The target was a DUF6573 family protein from Colwelliaceae.

Target sequence: MDSELIDVSETAADVGYGFNTIGAPVFLTQKLWNLCVHWEQKNTDEQGFQEQNARLWDVLFICGTSLELNLQSFFNSMSHQYSILVIPRDGTSTAPVRAQLEASGNSEQGTLEIDLIDLVPNESEAW

Starting minibinder: MLEKFKKEAFEIYNQNKSDPVEALKLIHERAKKEKVSAKTYQIAIYYLFEEKEIMMPAEFKKIIKQAKKDLKEEEAQ

This is the structural model for those sequences.
């Protein structure tokens, strides 16, 4: 009842690769969904234009691709940490921050769950 | 051929920084010319975004999805 996970398996399948190799249903925690994915017109009014489906796709594209590159590490620990740049849905942010994310395998349920670990300032460098 | 294509994608992106959407379209066309697999394409794009630390705009999603579809169809022939 208190586990408000959002099933994103269809979009994960579209991303493919690491998600297909693992083959488990994919869920996001409510915390990750609320801050990094969910987006309504009122959020655009406060923080500028974003699209919910593009935000979801970015979360999953980076996860699935980086999982494919780090499968051995994932299977050793059942954990995969990665990050994305995102404008969080917090009512005030207008520039991207770095969201530190974790995809965890749940061997009891046979699922993959992605959670938001932290939001940190974006550290950019000139190249 | 991932390393070769990755470097080419970086070069194309850097040469077209003022129009990142055009850069991505050009990267797609190069992948088709060199018969790069959809998997190699996706991994190269991942490294490009990781290295450049850019947030993916919605326009990029459409281009990337179309590129993967096109490259998969060529693989099936």
């Amino acid at each position: 009842m208190d586990s408000e996970l959002i099933d994103v398996s269809e979009t994960a399948a579209d991303v493919g690769y690491g998600f297909n190799t693992i083959g488990a249903p994919v869920f996001l925690t409510q915390k990750l969904w609320n801050l990094c994915v969910h987006w309504e017109q009122k959020n655009t009014d406060e923080q500028g234009f974003q699209e919910q489906n593009a935000r979801l796709w970015d979360v999953l594209f980076i996860c699935g691709t980086s999982l494919e590159l780090n499968l051995q590490s994932f299977f050793n620990s059942m954990s995969h940490q990665y990050s994305i740049l995102v404008i969080p849905r917090d009512g005030t942010s207008t520039a991207p921050v770095r969201a530190q994310l974790e995809a965890s395998g749940n061997s009891e349920q046979g699922t993959l769950e992605i959670d938001l670990i932290d939001l940190v300032p974006n550290e950019s460098e000139a190249w | 051929m991932l390393e070769k294509f990755k470097k080419e994608a970086f070069e194309i992106y850097n040469q077209n920084k003022s129009d990142p959407v055009e850069a991505l379209k050009l990267i797609h066309e190069r992948a088709k010319k060199e018969k790069v697999s959809a998997k190699t394409y996706q991994i190269a794009i991942y490294y490009l975004f990781e290295e450049k630390e850019i947030m993916m705009p919605a326009e990029f999603k459409k281009i990337i999805k179309q590129a993967k579809k096109d490259l998969k169809e060529e693989e099936a022939q």

Every structure and outcome here was computed, and no binding was measured.

## Mutant 1: K61M

K61, in the binder's fourth helix, lay against target W57. Under K61M, the predicted affinity rose sharply, and this mutant became the baseline. Methionine kept W57 and also reached target N53 and A54. It is flexible like lysine but uncharged, which probably suited the largely nonpolar surface around the tryptophan.

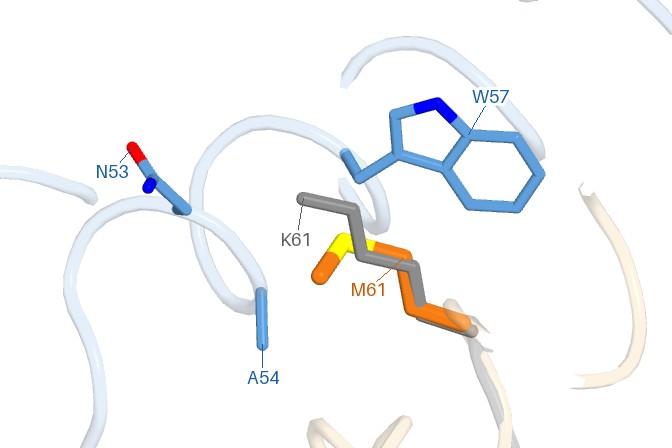
K61M beside target N53, A54 and W57, with the old side chain gray, the new one orange and target residues blue. These views use one predicted model apiece and draw its polar contacts as dashes; the discussion ignores those that don't recur across predictions.

## Mutant 2: Y46T

Y46, in the binder's third helix, spread across target I62, T65, S66 and L69. Modelled binding for Y46T was weaker than for the baseline, and the swap was dropped. Threonine touched only T65, with a hydrogen bond, and binder Y47 lost target L69. New contacts elsewhere did not compensate, perhaps because this short, branched side chain covered too little of the target helix.

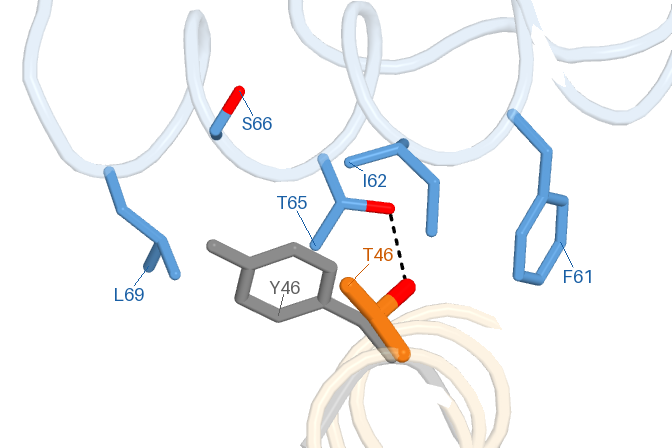
Y46T with target F61, I62, T65, S66 and L69.

## Mutant 3: E50M/P57T

Binder E50, in the third helix, only grazed target I62 and S83, while P57, in the following loop, brushed target A54. With E50M/P57T in place, the binder was predicted to outbind the baseline, and both swaps were carried forward. M50 settled against I62, whereas T57 remained at the fringe, near target E51 and A54. A nonpolar partner for isoleucine is a plausible benefit, but neither swap was tested alone.

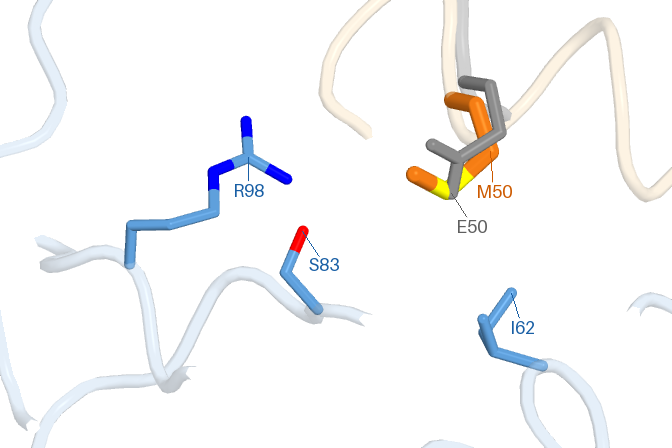
E50M with target I62, S83 and R98.

## Mutant 4: M56L/M61R

Binder loop residue M56 contacted target A54, W57, D58 and F61, and its backbone hydrogen-bonded to D58. Binder M61 touched target N53 and W57. The binder bearing M56L/M61R fell far short of the baseline in the prediction and was discarded. Leucine lost A54 and the hydrogen bond, and arginine kept only W57. Restoring a charge at 61 may have undone the earlier gain, though leucine could also have contributed.

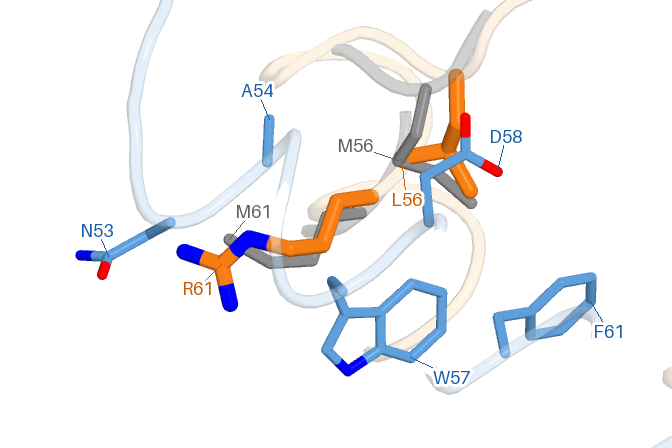
M56L/M61R with target N53, A54, W57, D58 and F61.

## Mutant 5: M55L

M55, in the binder's loop, rested on target L85, V86, I87 and P96. With M55L, the modelled complex seemed about as tightly bound, so methionine stayed. Leucine retained only V86 and I87, and binder M56 lost target F61 and its hydrogen bond to D58. Partial nonpolar coverage of this patch was apparently enough.

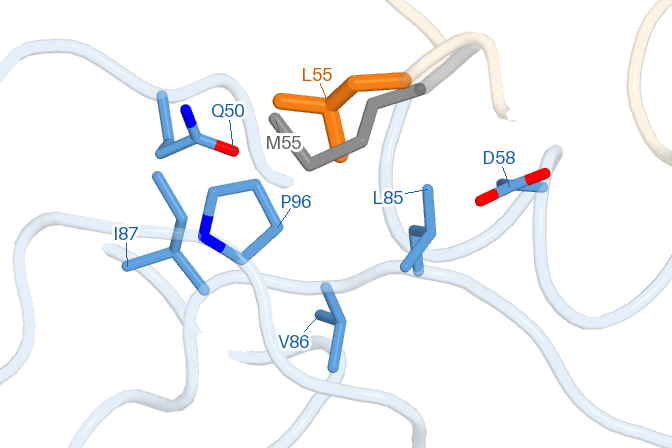
M55L with target Q50, D58, L85, V86, I87 and P96.

## Mutant 6: Y46M

This swap again replaced the binder tyrosine spanning target I62, T65, S66 and L69. Under Y46M, the computed affinity hardly moved, and the baseline stood. Methionine touched T65 and S66, while binder M50 lost target I62 and binder Q42 gained packing against T65. An aromatic ring therefore seemed dispensable. Methionine's greater reach may explain why it served where threonine had not.

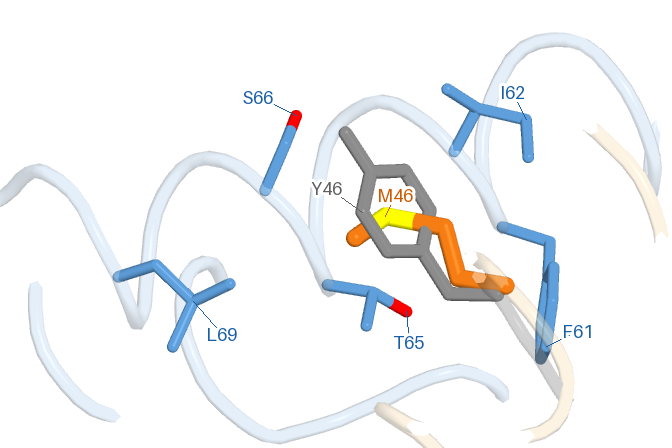
Y46M with target F61, I62, T65, S66 and L69.

## Mutant 7: E53D

Binder loop residue E53 formed a salt bridge with target R98 and leaned on L85. Predicted binding strength for E53D was level with the baseline, which was retained. Aspartate preserved both interactions, suggesting that a shorter side chain could still bring its negative charge close enough to the arginine.

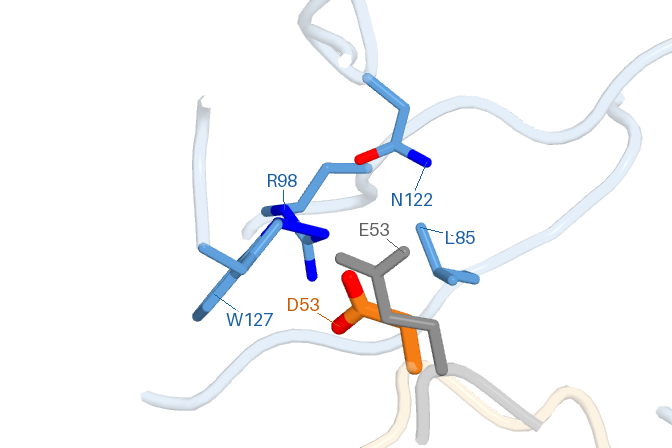
E53D with target L85, R98, N122 and W127.

## Mutant 8: A58K

A58, in the binder's fourth helix, hydrogen-bonded to target E51 through its backbone. With A58K in place, the binder was predicted to match the baseline, and alanine was kept. Lysine preserved that bond and lay against E51 without forming a salt bridge. Opposite charges near solvent often gain little from proximity, which may have applied here.

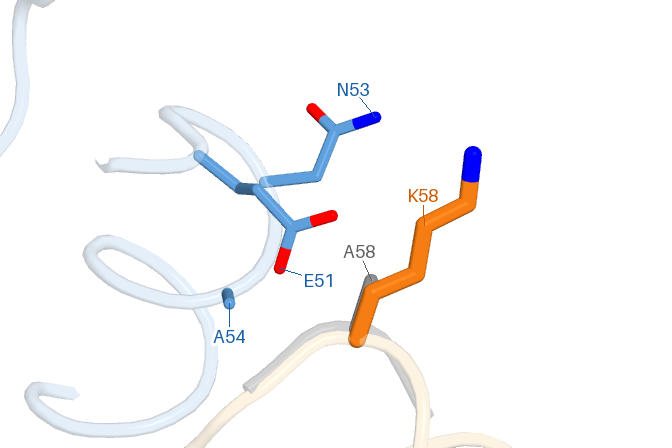
A58K with target E51, N53 and A54.

## Mutant 9: M56W

Binder M56 sat among target A54, W57, D58 and F61. The binder bearing M56W underperformed the baseline in the model and was set aside. Tryptophan added a hydrogen bond to D58 but lost A54. Elsewhere, binder E53 lost target L85, binder I64 lost target W57, and binder K65 lost a salt bridge with target D14. The bulky side chain may have nudged its neighbours out of place.

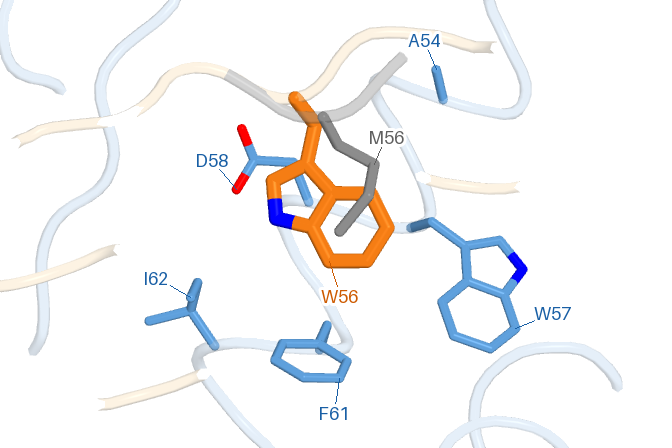
M56W with target A54, W57, D58, F61 and I62.

## Mutant 10: M56F

The same binder methionine, beside target W57 and F61, was swapped for phenylalanine. With M56F, the complex was expected to hold together about as tightly, and the baseline did not change. F56 kept all of methionine's contacts, including A54, although binder I64 again lost target W57. The site apparently had room for an aromatic ring smaller than tryptophan's.

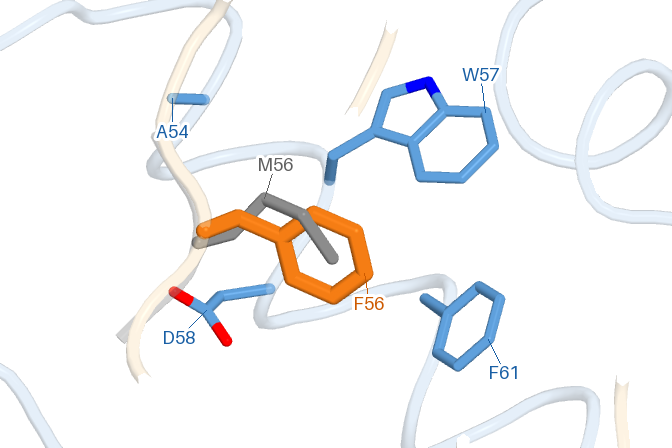
M56F with target A54, W57, D58 and F61.

## Mutant 11: Y46P

Binder Y46 faced target I62, T65, S66 and L69 from within the third helix. Under Y46P, the predicted affinity dropped steeply, and the mutant was discarded. Proline touched target F61 and T65, while binder K39 lost its backbone hydrogen bond to target Y17 and its packing against Y17 and E68. Proline lacks the amide hydrogen that a helix needs, so it probably distorted the helix besides shortening the side chain.

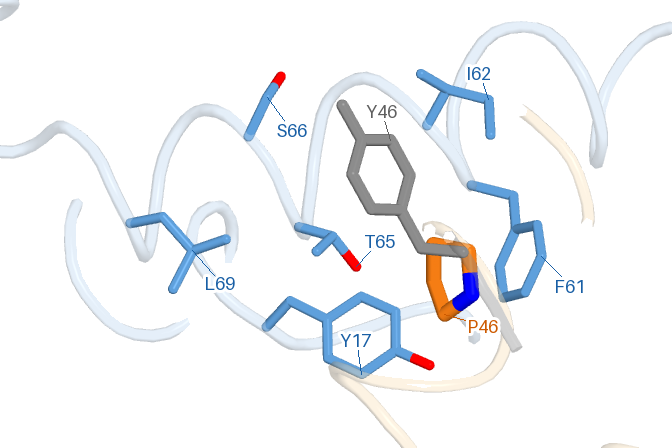
Y46P with target Y17, F61, I62, T65, S66 and L69.

## Mutant 12: K65L

K65, in the binder's fourth helix, paired with target D14 and lay against W57. Computed binding for K65L was close to that of the baseline, so lysine remained. Leucine gave up the salt bridge but kept W57, and binder M55 lost target V86. Either the charge pair contributed little or leucine's nonpolar contact made up for it.

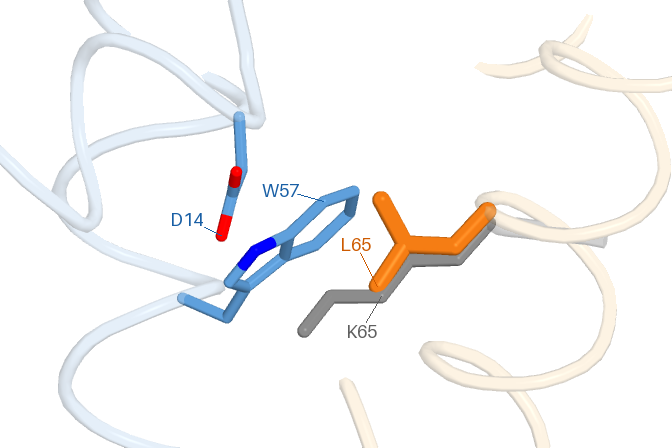
K65L with target D14 and W57.

## Mutant 13: Q42E

Q42, in the binder's third helix, hydrogen-bonded to target T65 and the backbone of V15 while nestling against Y17 and F61. With Q42E in place, the binder was predicted to bind far more weakly than the baseline, and the swap was dropped. Glutamate kept the aromatic contacts but neither hydrogen bond. Although similar in shape, it cannot donate to a backbone carbonyl as glutamine can, and its charge was probably costly between aromatic rings.

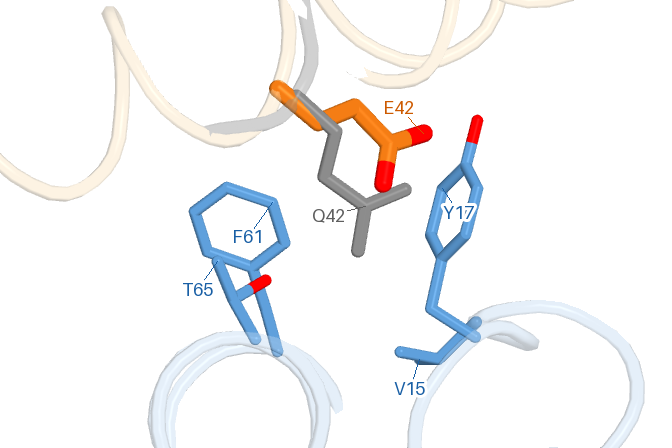
Q42E with target V15, Y17, F61 and T65.

## Mutant 14: Y46I/E53R

Binder Y46 covered target I62, T65, S66 and L69, and binder E53 paired with target R98. The binder bearing Y46I/E53R trailed the baseline by a wide margin in the prediction and was not kept. Isoleucine touched target F61, I62 and T65 but missed S66 and L69, and binder Q42 lost its bond to target V15. R53 hydrogen-bonded to target N122 but placed a positive charge beside R98. Repulsion and reduced reach were both plausible causes, and their effects could not be separated.

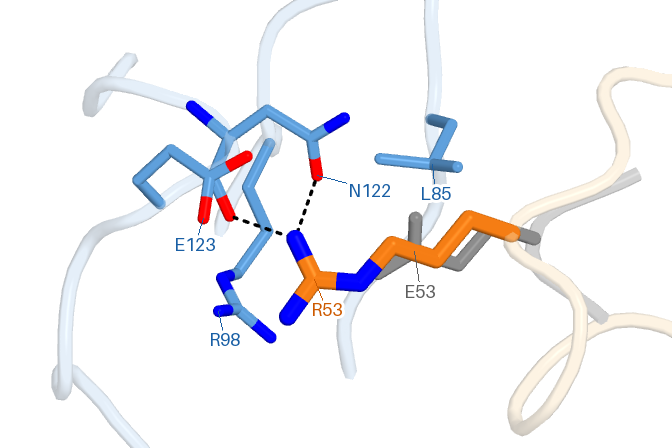
E53R with target L85, R98, N122 and E123.

## Mutant 15: A58G

Binder A58 engaged target E51 through its backbone. With A58G, the modelled complex seemed just as tightly bound, and the baseline stayed. Glycine kept the hydrogen bond. Together with A58K, this suggested that the interaction needed no particular side chain.

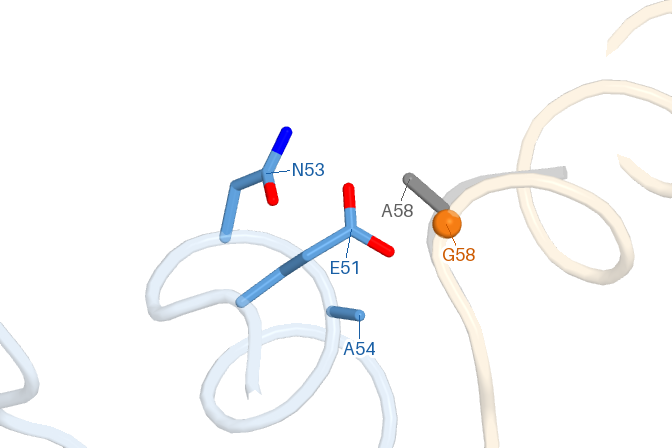
A58G with target E51, N53 and A54.

## Mutant 16: I64M/K65D

Binder I64 and K65 both lay against target W57, and K65 also paired with target D14. Under I64M/K65D, the expected affinity declined, and neither swap was kept. M64 shifted to target F61, while D65 made no lasting contact. Since K65L had tolerated losing the salt bridge, uncovering W57 or placing an acid near D14 seemed likelier explanations, though neither swap was isolated.

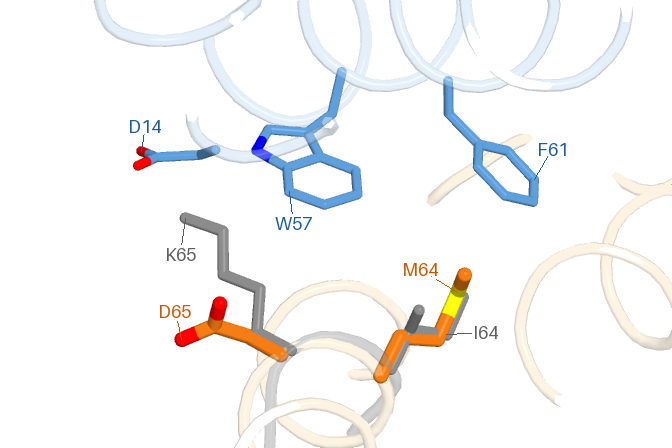
I64M/K65D with target D14, W57 and F61.

## Mutant 17: M50N/E53S

Binder M50 touched target I62, and binder E53 engaged target L85 and R98. Predicted binding for M50N/E53S was weaker than for the baseline, which was retained. Asparagine had no steady partner, and serine only skimmed L85 and R98. These smaller polar residues gave up a nonpolar contact and a salt bridge together, and either loss may have mattered.

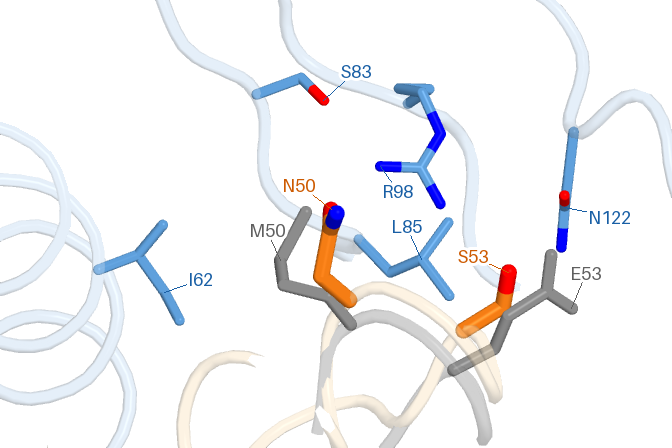
M50N/E53S with target I62, S83, L85, R98 and N122.

## Mutant 18: Q42E/A58D

Binder Q42 bridged target T65 and the V15 backbone, and the backbone of binder A58 bonded to target E51. With Q42E/A58D in place, the binder was predicted to underperform the baseline, and the pair was dropped. E42 kept the T65 bond this time but again lost V15. D58 in the binder gained a hydrogen bond to the backbone of target A54, though its charge sat close to E51. The decline was milder than with Q42E alone, possibly because of these hydrogen bonds, and the missing V15 bond was common to both mutants.

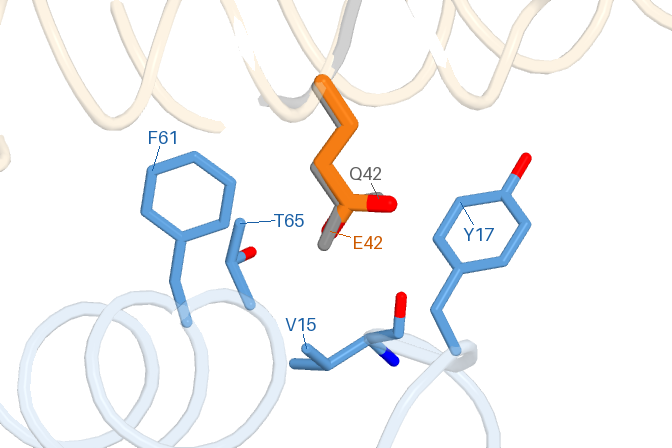
Q42E with target V15, Y17, F61 and T65.

## What the target wanted

The best design overall was mutant 3, which carried E50M/P57T/K61M and was predicted to bind far more strongly than the starting minibinder.

Final sequence: MLEKFKKEAFEIYNQNKSDPVEALKLIHERAKKEKVSAKTYQIAIYYLFMEKEIMMTAEFMKIIKQAKKDLKEEEAQ

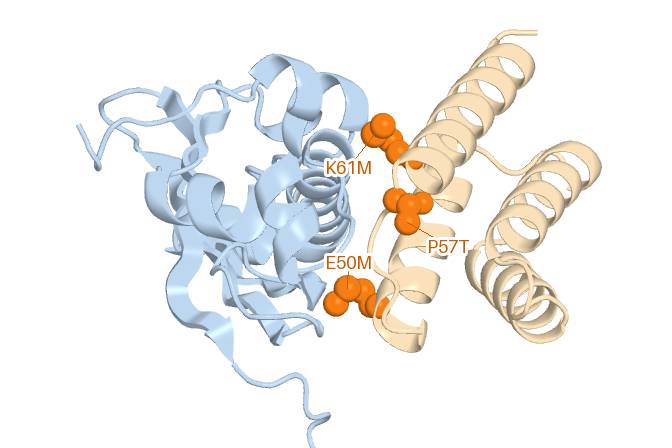
The final complex, with the target pale blue, the binder pale orange and the side chains that differ from the start as orange spheres.

The predictions favored nonpolar coverage of the target helix bearing W57, F61 and I62. Methionine at binder position 61 gave the clearest gain, and methionine or phenylalanine suited 56. Position 46 did best with the reach of tyrosine or methionine, while 55 accepted methionine or leucine against the target's L85–I87 stretch. M50 and T57 helped as a pair. Binder K39, I43, I45, Y47 and K68 also contacted the target but were never varied.

Among polar contacts, the predictions favored glutamine at binder position 42, bonded to the backbone of target V15, and probably an acid at 53, facing target R98. Position 58 tolerated alanine, glycine or lysine, and 65 tolerated lysine or leucine.

They argued against glutamate at 42, threonine or proline at 46, and tryptophan at 56. On the weaker evidence of paired swaps, they also discouraged arginine at 53 or 61 and changes that pulled 64 and 65 away from target W57.